The target is the single-stranded DNA-binding protein of Acidisarcina polymorpha: MHSFKNNAHLEGNLGKDAEIKTVNNQQVVNFSIAVHEKWEKNGSTHQRTDWFNIEVWGPMTKFAATLKKGDPVIVEGKLIPRRYKVDEVDHFALSIRANSLRKIDYNQPAVIDEPDDAAPDAEDAPF

The starting design is a 94-residue helical minibinder: SEEELEEYLEEFKENKKEIKELAKEIKKEIKEAPEEDRKDYEELANTLIEYYEIALKNMKNLPGDEEKRDELFNEARQILFILRQLLKNIKEAQ

A model of the two together, with the target as the first chain:
């Protein structure tokens, strides 16, 4: 039995709207996310933003294509390293092939008690 | 500016030191991983370290284009971030 050792967990915000493309008769969605890090060193707060490229294939492309600039997401997936040359100079690119992709929703807190799976209410609930 | 560039190069130097420490810790933790997983962990770690060496080599020929320079620094930061996660994943698996 093999376990997958290549797994990354990322939380961040889209840098621009997700873009859907067709490659070899398959749909793929690409976007980048900004992952923010903070740490303290010698009493000073340090901050950095790291950018990661996300690729989404298969059924998740329908959801991924709805993502817009600034949307907060959680991505889990496989690191896909690629090496190539430009004018005899080595380069590389890293992307994450998503196997899990979720948009974080901050604007709909559950009722104070834990609600049943966000009961589907009409817009004009009898409140 | 030359101050911004010097700050970036100092960050690269600090990151290189941290990557060396991470590589040592990863090698140590891999020995405690299941034998069937060790080769895969080693290959991923070695690939990431090789990519960092590529980033360092390319840094010596810093592009004049600010966007390309930022991309180069971002590539180096990606490597460090992923190495930290790899170490965490190895530890949590066992």
């Amino acid at each position: 039995m093999h376990s997958f050792k290549n797994n990354a967990h990322l939380e961040g915000n889209l840098g621009k709207d997700a873009e859907i493309k067709t490659v070899n008769n398959q749909q793929v969605v690409n976007f980048s996310i900004a992952v923010h890090e903070k740490w303290e060193k010698n009493g000073s707060t340090h901050q950095r933003t790291d950018w990661f490229n996300i690729e989404v294939w298969g059924p998740m492309t329908k959801f991924a294509a709805t993502l817009k600039k600034g949307d907060p997401v959680i991505v889990e997936g496989k690191l896909i390293p690629r090496r190539y040359k430009v004018d005899e100079v080595d380069h590389f690119a890293l992307s994450i092939r998503a196997n899990s992709l979720r948009k974080i929703d901050y604007n709909q807190p559950a009722v104070i008690d834990e609600p049943d799976d966000a009961a589907p209410d009409a817009e004009d609930a009898p409140f | 500016s030359e101050e911004e560039l010097e700050e970036y190069l100092e960050e690269f130097k600090e990151n290189k030191k941290e990557i060396k420490e991470l590589a040592k810790e990863i090698k140590k933790e891999i020995k405690e991983a299941p034998e069937e997983d060790r080769k895969d962990y080693e290959e991923l770690a070695n690939t990431l370290i090789e990519y960092y060496e590529i980033a360092l080599k390319n840094m010596k020929n810093l592009p004049g284009d600010e966007e390309k320079r930022d991309e180069l620094f971002n590539e180096a930061r990606q490597i460090l971030f992923i190495l930290r996660q790899l170490l965490k994943n190895i530890k949590e698996a066992q």

The site spans several target strands and the N-terminal loop. The binder's second helix runs from target Lys5 in that loop to target Pro81, Arg83 and Phe92. Its third helix covers target Leu10, Phe52 and Leu79, while its first forms salt bridges with target Lys41 and Arg48.

Every structure and binding change here is computed rather than measured. Each candidate is built on, and compared with, the best design so far, which we call the reference.

Q: Is D37N+N74A predicted to impair binding?

A: Yes, severely. Binder Asp37 forms a salt bridge with target Lys5 and a hydrogen bond with target Ser3, whereas the neutral Asn only grazes target Met1. Binder Asn74 rests against target Trp51 and bonds to its backbone, which an Ala side chain cannot do. Binder Tyr51 also loses its bond to the backbone of target Arg83. Either mutation could be responsible, and the starting design remains the reference.

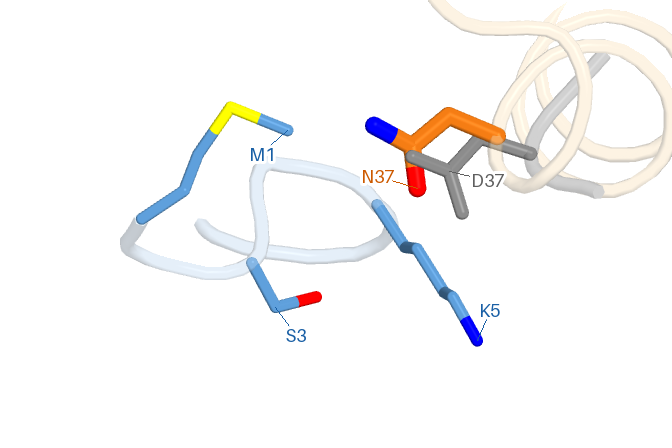
D37N beside target Met1, Ser3 and Lys5, with the old side chain in gray, the new one in orange and the target's residues in blue. The close-ups each come from a single predicted structure, whose polar contacts are dashed; some don't hold up in repeat predictions, and the text doesn't count them.

Q: Compared with the reference, does L44N+Q85N have improved predicted binding?

A: No, it declines sharply. Binder Leu44 lies against target Asn6, and binder Gln85 hydrogen-bonds to the backbone of target His9. The mutations make the first polar and shorten the second, plausibly costing both packing and reach. The candidate cannot be placed reliably on the target, however, so its new contacts are unknown.

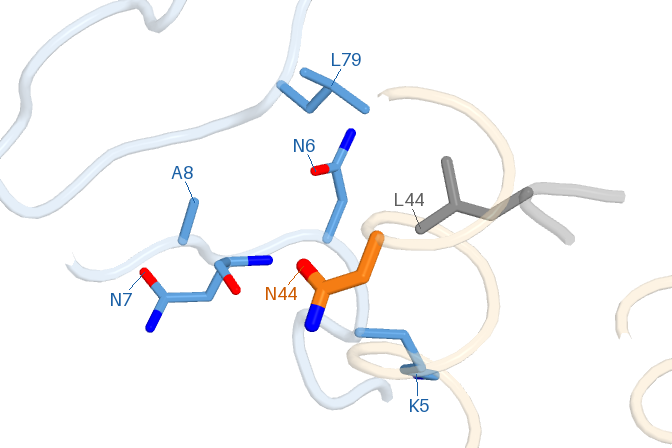
L44N, laid onto the reference's pose, with target Lys5, Asn6, Asn7, Ala8 and Leu79.

Q: If you try Y51L+E75V, what outcome do you anticipate?

A: A decline in predicted binding. Binder Tyr51 spreads over target Pro81, Arg82, Arg83, Phe92 and Leu94 and bonds to the backbone there. In this candidate Leu51 keeps only target Phe92, and binder Ile54 slips off target Arg83. Binder Val75 touches target Phe92, as Glu75 does. The patch seems less well covered, but we cannot assign that to one mutation.

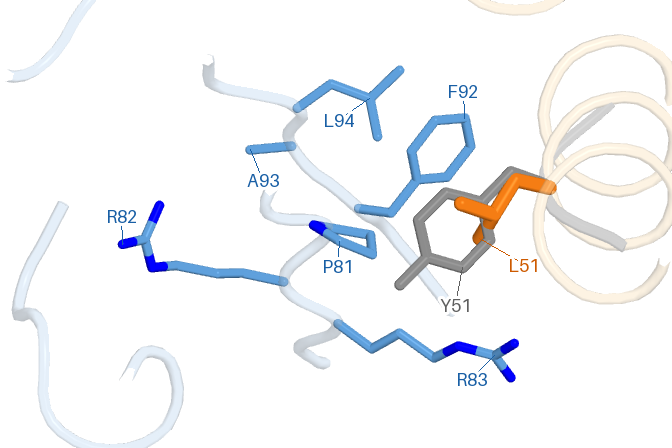
Y51L among target Pro81, Arg82, Arg83, Phe92 and Leu94.

Q: What is the predicted effect of E71K+A93S on binding?

A: Positive. Neither original residue has a lasting contact with the target. Binder Lys71 now just brushes target Tyr84, and binder Ser93 has no steady partner. Elsewhere, binder Arg77 gains a hydrogen bond to the backbone of target Thr49. The third helix may settle a little differently, though the contacts do not clearly explain the gain. Both mutations are carried into the new reference.

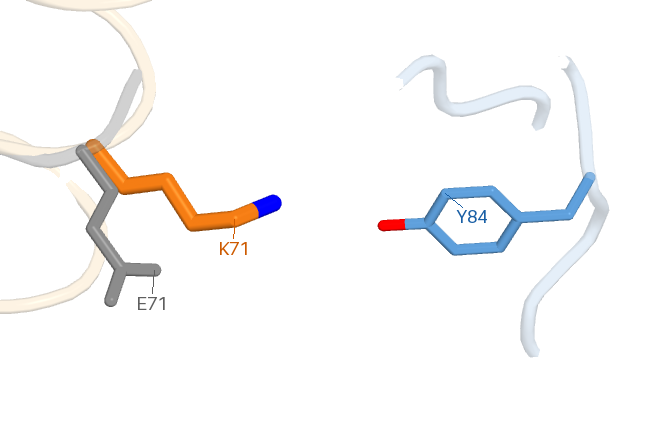
E71K beside target Tyr84.

Q: Is Y41F+Y51F modelled as a stronger or weaker binder than the reference?

A: Weaker. Each mutation removes a hydroxyl and keeps the ring. At binder position 41, the contact shifts from target Lys5 to Phe4. Binder Phe51 retains most of the packing but lacks the bonds that Tyr51 makes to the backbone of target Arg82 and Arg83. Binder Ile54 also leaves target Arg83, and binder Arg77 trades its bond to target Thr49 for a salt bridge with target Asp50. Losing backbone bonds without gaining others may be the cost.

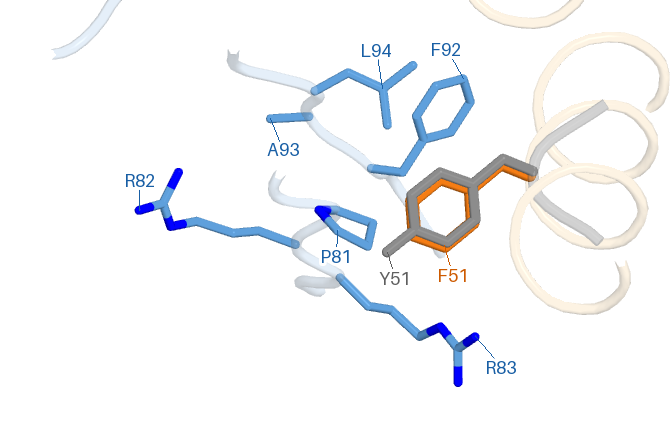
Y51F with target Pro81, Arg82, Arg83, Phe92 and Leu94.

Q: Would you expect Y51M+N58Q to help the binder engage the target?

A: No, it is predicted to hinder engagement greatly. Binder Gln58 preserves the bond that Asn58 makes to the backbone of target Asp90. Binder Met51 still meets target Pro81, Phe92 and Leu94, but gives up the tyrosine's packing and bonding at target Arg82 and Arg83. Binder Ile54 loses target His91, and binder Arg77 its bond to target Thr49. Nothing appears to offset these losses, and the longer Gln may share the blame.

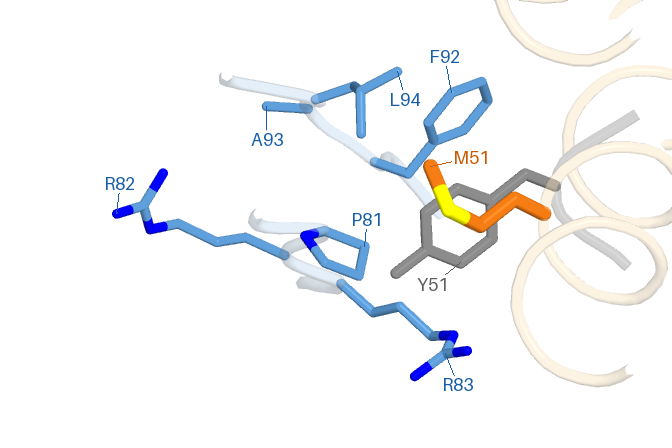
Y51M near target Pro81, Arg82, Arg83, Phe92 and Leu94.

Q: Does D40Y+K71Y impair computed binding?

A: Yes, heavily. In the reference, binder Asp40 only skims target Ser3, and binder Lys71 does the same at target Tyr84. With tyrosines at both positions, no dependable arrangement of the complex emerges. Bulky rings may fit these margins poorly, or the charges may matter, but we have no new contacts to tell us.

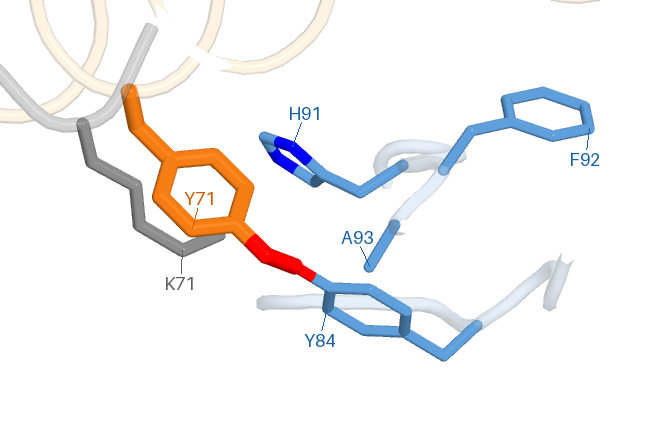
K71Y with target Tyr84, His91, Phe92 and Ala93.

Q: Can you tell me whether D37N+E75D improves on the reference?

A: No, predicted binding falls a long way. Binder Asn37 lacks the charge that pairs Asp37 with target Lys5. Binder Asp75, one carbon shorter than Glu, no longer rests on target Phe92. Neither new residue finds a stable partner, and binder Ile54, Arg77 and Phe81 also shed contacts. Both candidates with D37N fare badly, which suggests that the salt bridge matters, though each carries a second mutation.

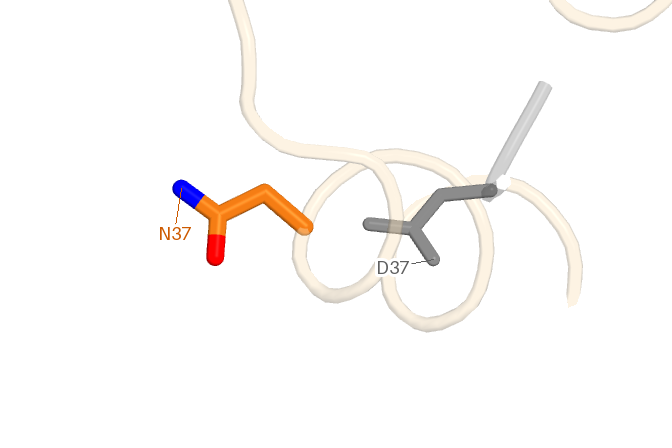
D37N, with the reference binder laid onto the new pose and no target residue near enough to draw.

Q: What would you anticipate from E14D+N58D?

A: A large decline in modelled binding. Binder Glu14 reaches target Lys41 to form a salt bridge, and the shorter Asp does not. Binder Asn58 bonds to the backbone of target Asp90, whereas Asp58 holds no steady contact, perhaps because it lacks the amide donor and brings negative charge toward an acidic residue. Binder Tyr51 also loses its packing against target Arg82 and Arg83.

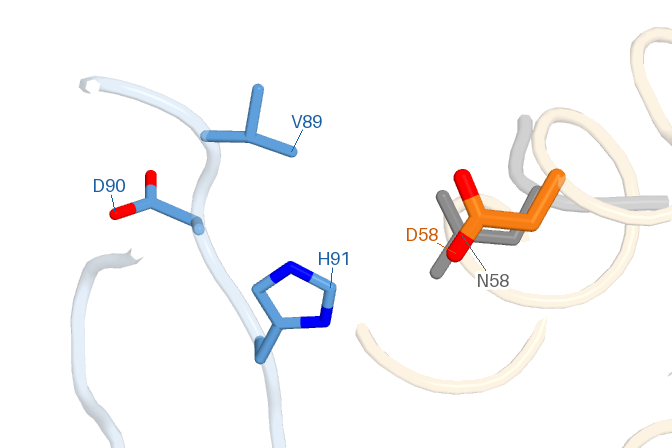
N58D beside target Val89, Asp90 and His91.

Q: How is I79M+R84W predicted to affect binding?

A: Negatively, and by a wide margin. Binder Arg84 pairs with target Glu37 while sitting near the like-charged target Arg48. Trp removes that possible repulsion, but also the salt bridge, and its ring finds nowhere to settle. Binder Met79 stays on target Phe92, as Ile79 does. Around it, binder Ile54 loses target His91 and Phe92, and target Leu94 passes from binder Tyr51 to Ile82. Both the lost charge pair and this reshuffling may contribute.

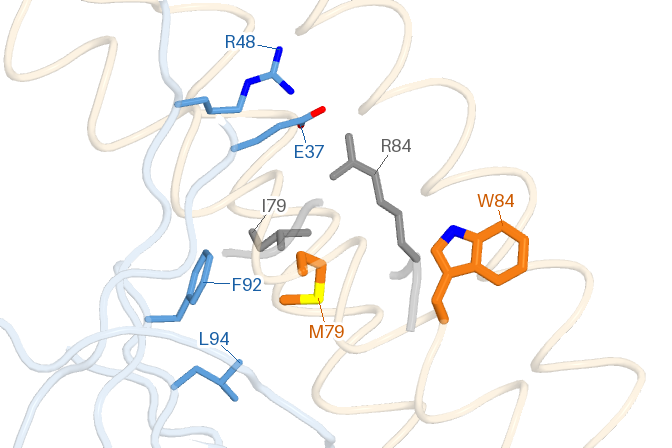
I79M+R84W with target Glu37, Arg48, Phe92 and Leu94.

Q: Is Y41F+N89Q a stronger or weaker predicted binder than the reference?

A: Much weaker. Binder Tyr41 lies along target Lys5, and binder Asn89 bonds to the backbone of target Asn7. Removing a hydroxyl and lengthening an amide look like mild changes, yet the candidate's position on the target becomes too uncertain to read. The contacts therefore leave the decline unexplained.

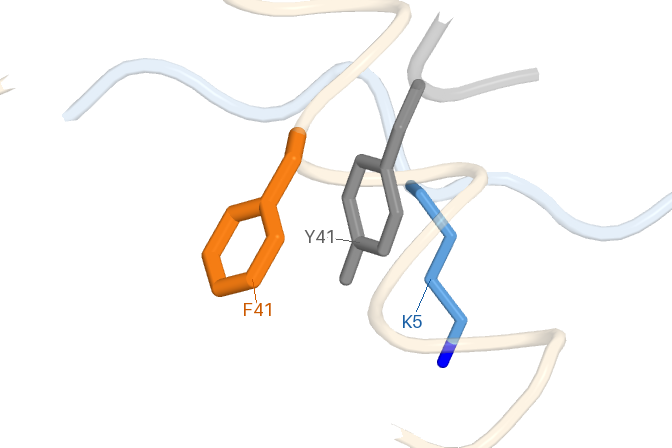
Y41F, overlaid on the reference's pose, beside target Lys5.

Q: Should E11P+Y41H help the binder engage the target?

A: No, it is expected to hinder engagement badly. Binder Glu11 forms a salt bridge with target Arg48, which Pro11 hardly reaches. Proline also lacks the backbone NH that a helix uses, so it may distort the first helix. Binder His41 stays against target Lys5, like Tyr41, but binder Asp37 loses its salt bridge to that lysine. A mutated position can keep its contact while a neighbor's disappears.

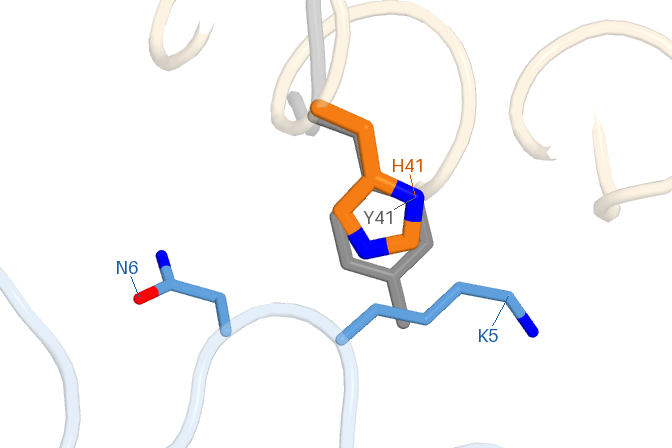
Y41H near target Lys5 and Asn6, with the reference binder laid onto the new pose.

Q: Does T47V+E75M impair binding in the prediction?

A: Yes, greatly. Both positions become nonpolar and keep their partners: binder Val47 touches target Pro81, and binder Met75 touches target Phe92. The visible losses lie elsewhere, as binder Tyr51 drops its backbone bond to target Arg83 and binder Ile54 leaves target Arg83 and His91. The second helix may have shifted, since the mutated residues' own contacts do not account for the result.

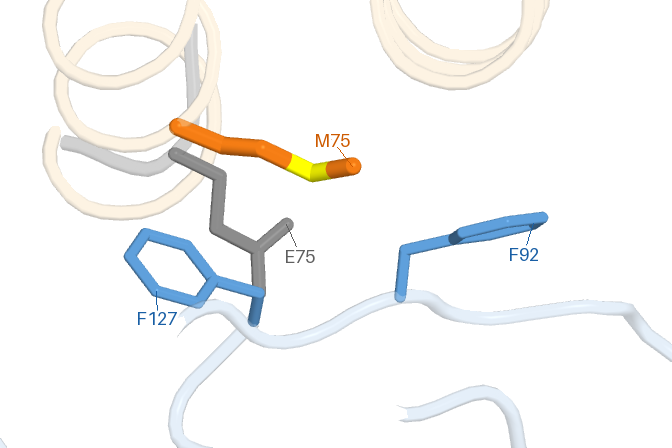
E75M with target Phe92 and Phe127.

Q: Set against the reference, does R77K+L80E improve predicted binding?

A: No, it declines. Binder Leu80 scarcely meets target Arg48, while Glu80 gains a salt bridge with it. Binder Lys77 remains against that same positive residue, like Arg77, but loses the hydrogen bond to the backbone of target Thr49. The new charge pair may be worth less than that bond, or Leu80 may help support the binder's own fold.

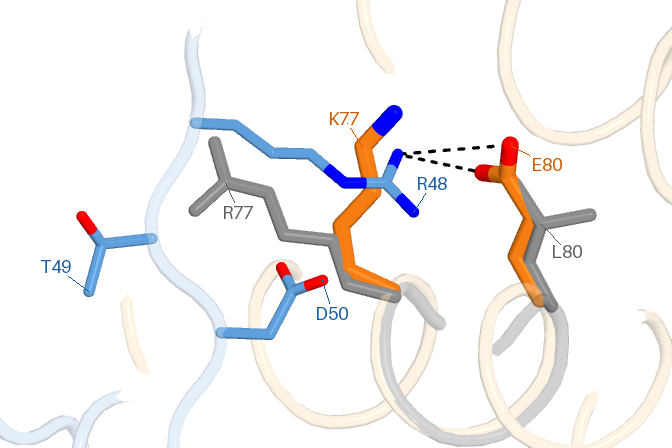
R77K+L80E beside target Arg48, Thr49 and Asp50.

Q: If you try Y51L+E75Q, what do you expect for binding?

A: A predicted improvement. Binder Gln75 keeps the packing of Glu75 on target Phe92 and adds a hydrogen bond to its backbone, plausibly because an amide can donate where a carboxylate cannot. Binder Leu51 gives up the tyrosine's hydrogen bonds but covers target Pro81, Arg83, Phe92 and Leu94. Binder Gln78 gains target Leu94, although binder Ile54 leaves target Arg83 and binder Asn89 loses its bond to target Asn7.

Recall that alongside Val75, binder Leu51 reaches only target Phe92. That contrast points toward Gln75, without isolating it, because the earlier candidate also lacks E71K+A93S. Y51L+E75Q is carried into the new reference.

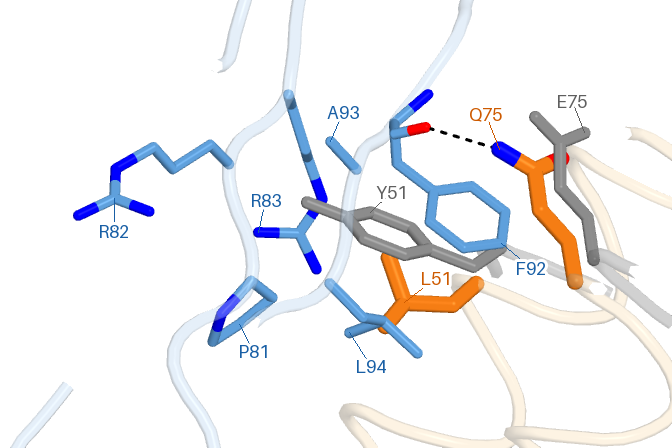
Y51L+E75Q among target Pro81, Arg82, Arg83, Phe92 and Leu94.

Q: What is the computed effect of F81K+I82F on binding?

A: Negative. Binder Phe81 covers target Leu10, Val35, Glu37 and Phe52. Lys keeps only target Leu10 and Phe52, placing a charge by a nonpolar surface. Binder Ile82 sits on target Phe52 and Leu79, and the larger Phe also reaches target Ala8, Leu94 and Ile96. Yet binder Leu51 loses target Pro81 and Leu94, and binder Asp40 loses target Lys5. The added bulk may win contacts at other residues' expense, and the reference stands.

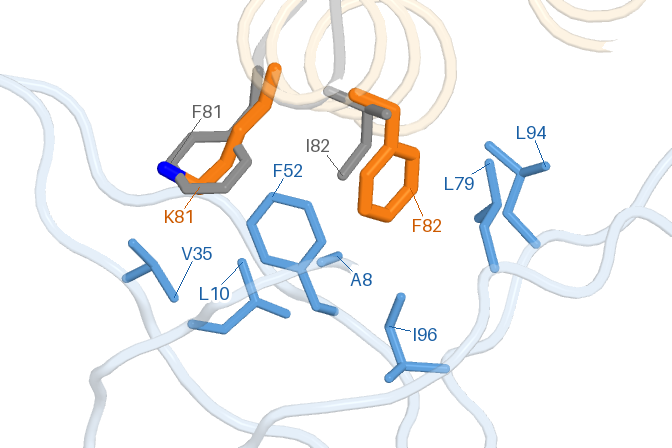
F81K+I82F with target Ala8, Leu10, Val35, Phe52, Leu79, Leu94 and Ile96.

The best design overall, predicted to bind better than the start and with a confidently modelled interface, carries Y51L+E71K+E75Q+A93S: SEEELEEYLEEFKENKKEIKELAKEIKKEIKEAPEEDRKDYEELANTLIELYEIALKNMKNLPGDEEKRDKLFNQARQILFILRQLLKNIKESQ

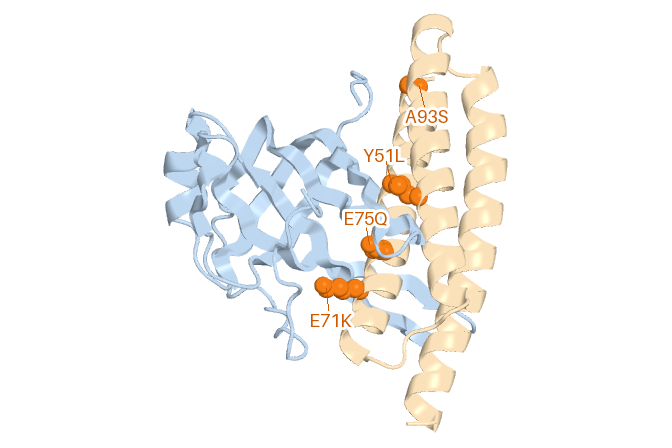
The whole final complex, with the target in pale blue, the binder in pale orange and the side chains changed by Y51L+E71K+E75Q+A93S as orange spheres.

What, then, does this target want? Because the mutations come in pairs, lessons about single positions are inferences. The predictions favor a nonpolar center, with binder Leu51, Ile54, Ala55 and Ile79 around target Phe92, and an aromatic Phe81 beside a moderately sized Ile82 over target Phe52. They also favor amides that reach the target's backbone: binder Asn58 to target Asp90, Asn74 and Gln78 to target Trp51, Gln75 to target Phe92, and Gln85 to target His9. At binder position 51, Tyr fares best of those tried with Glu75, while Leu does well with Gln75.

Around this center, the favored designs keep complementary charges: binder Glu14 with target Lys41, Asp37 with target Lys5, Glu50 with target Arg83, and Arg84 with target Glu37. They also keep binder Arg77 bonded to the backbone of target Thr49. The predictions disfavor candidates that neutralize or shorten the binder's salt-bridging residues, put Val, Met or Asp at position 75, place tyrosines at 40 and 71, insert proline into the first helix, or bring charge and extra bulk to 81 and 82.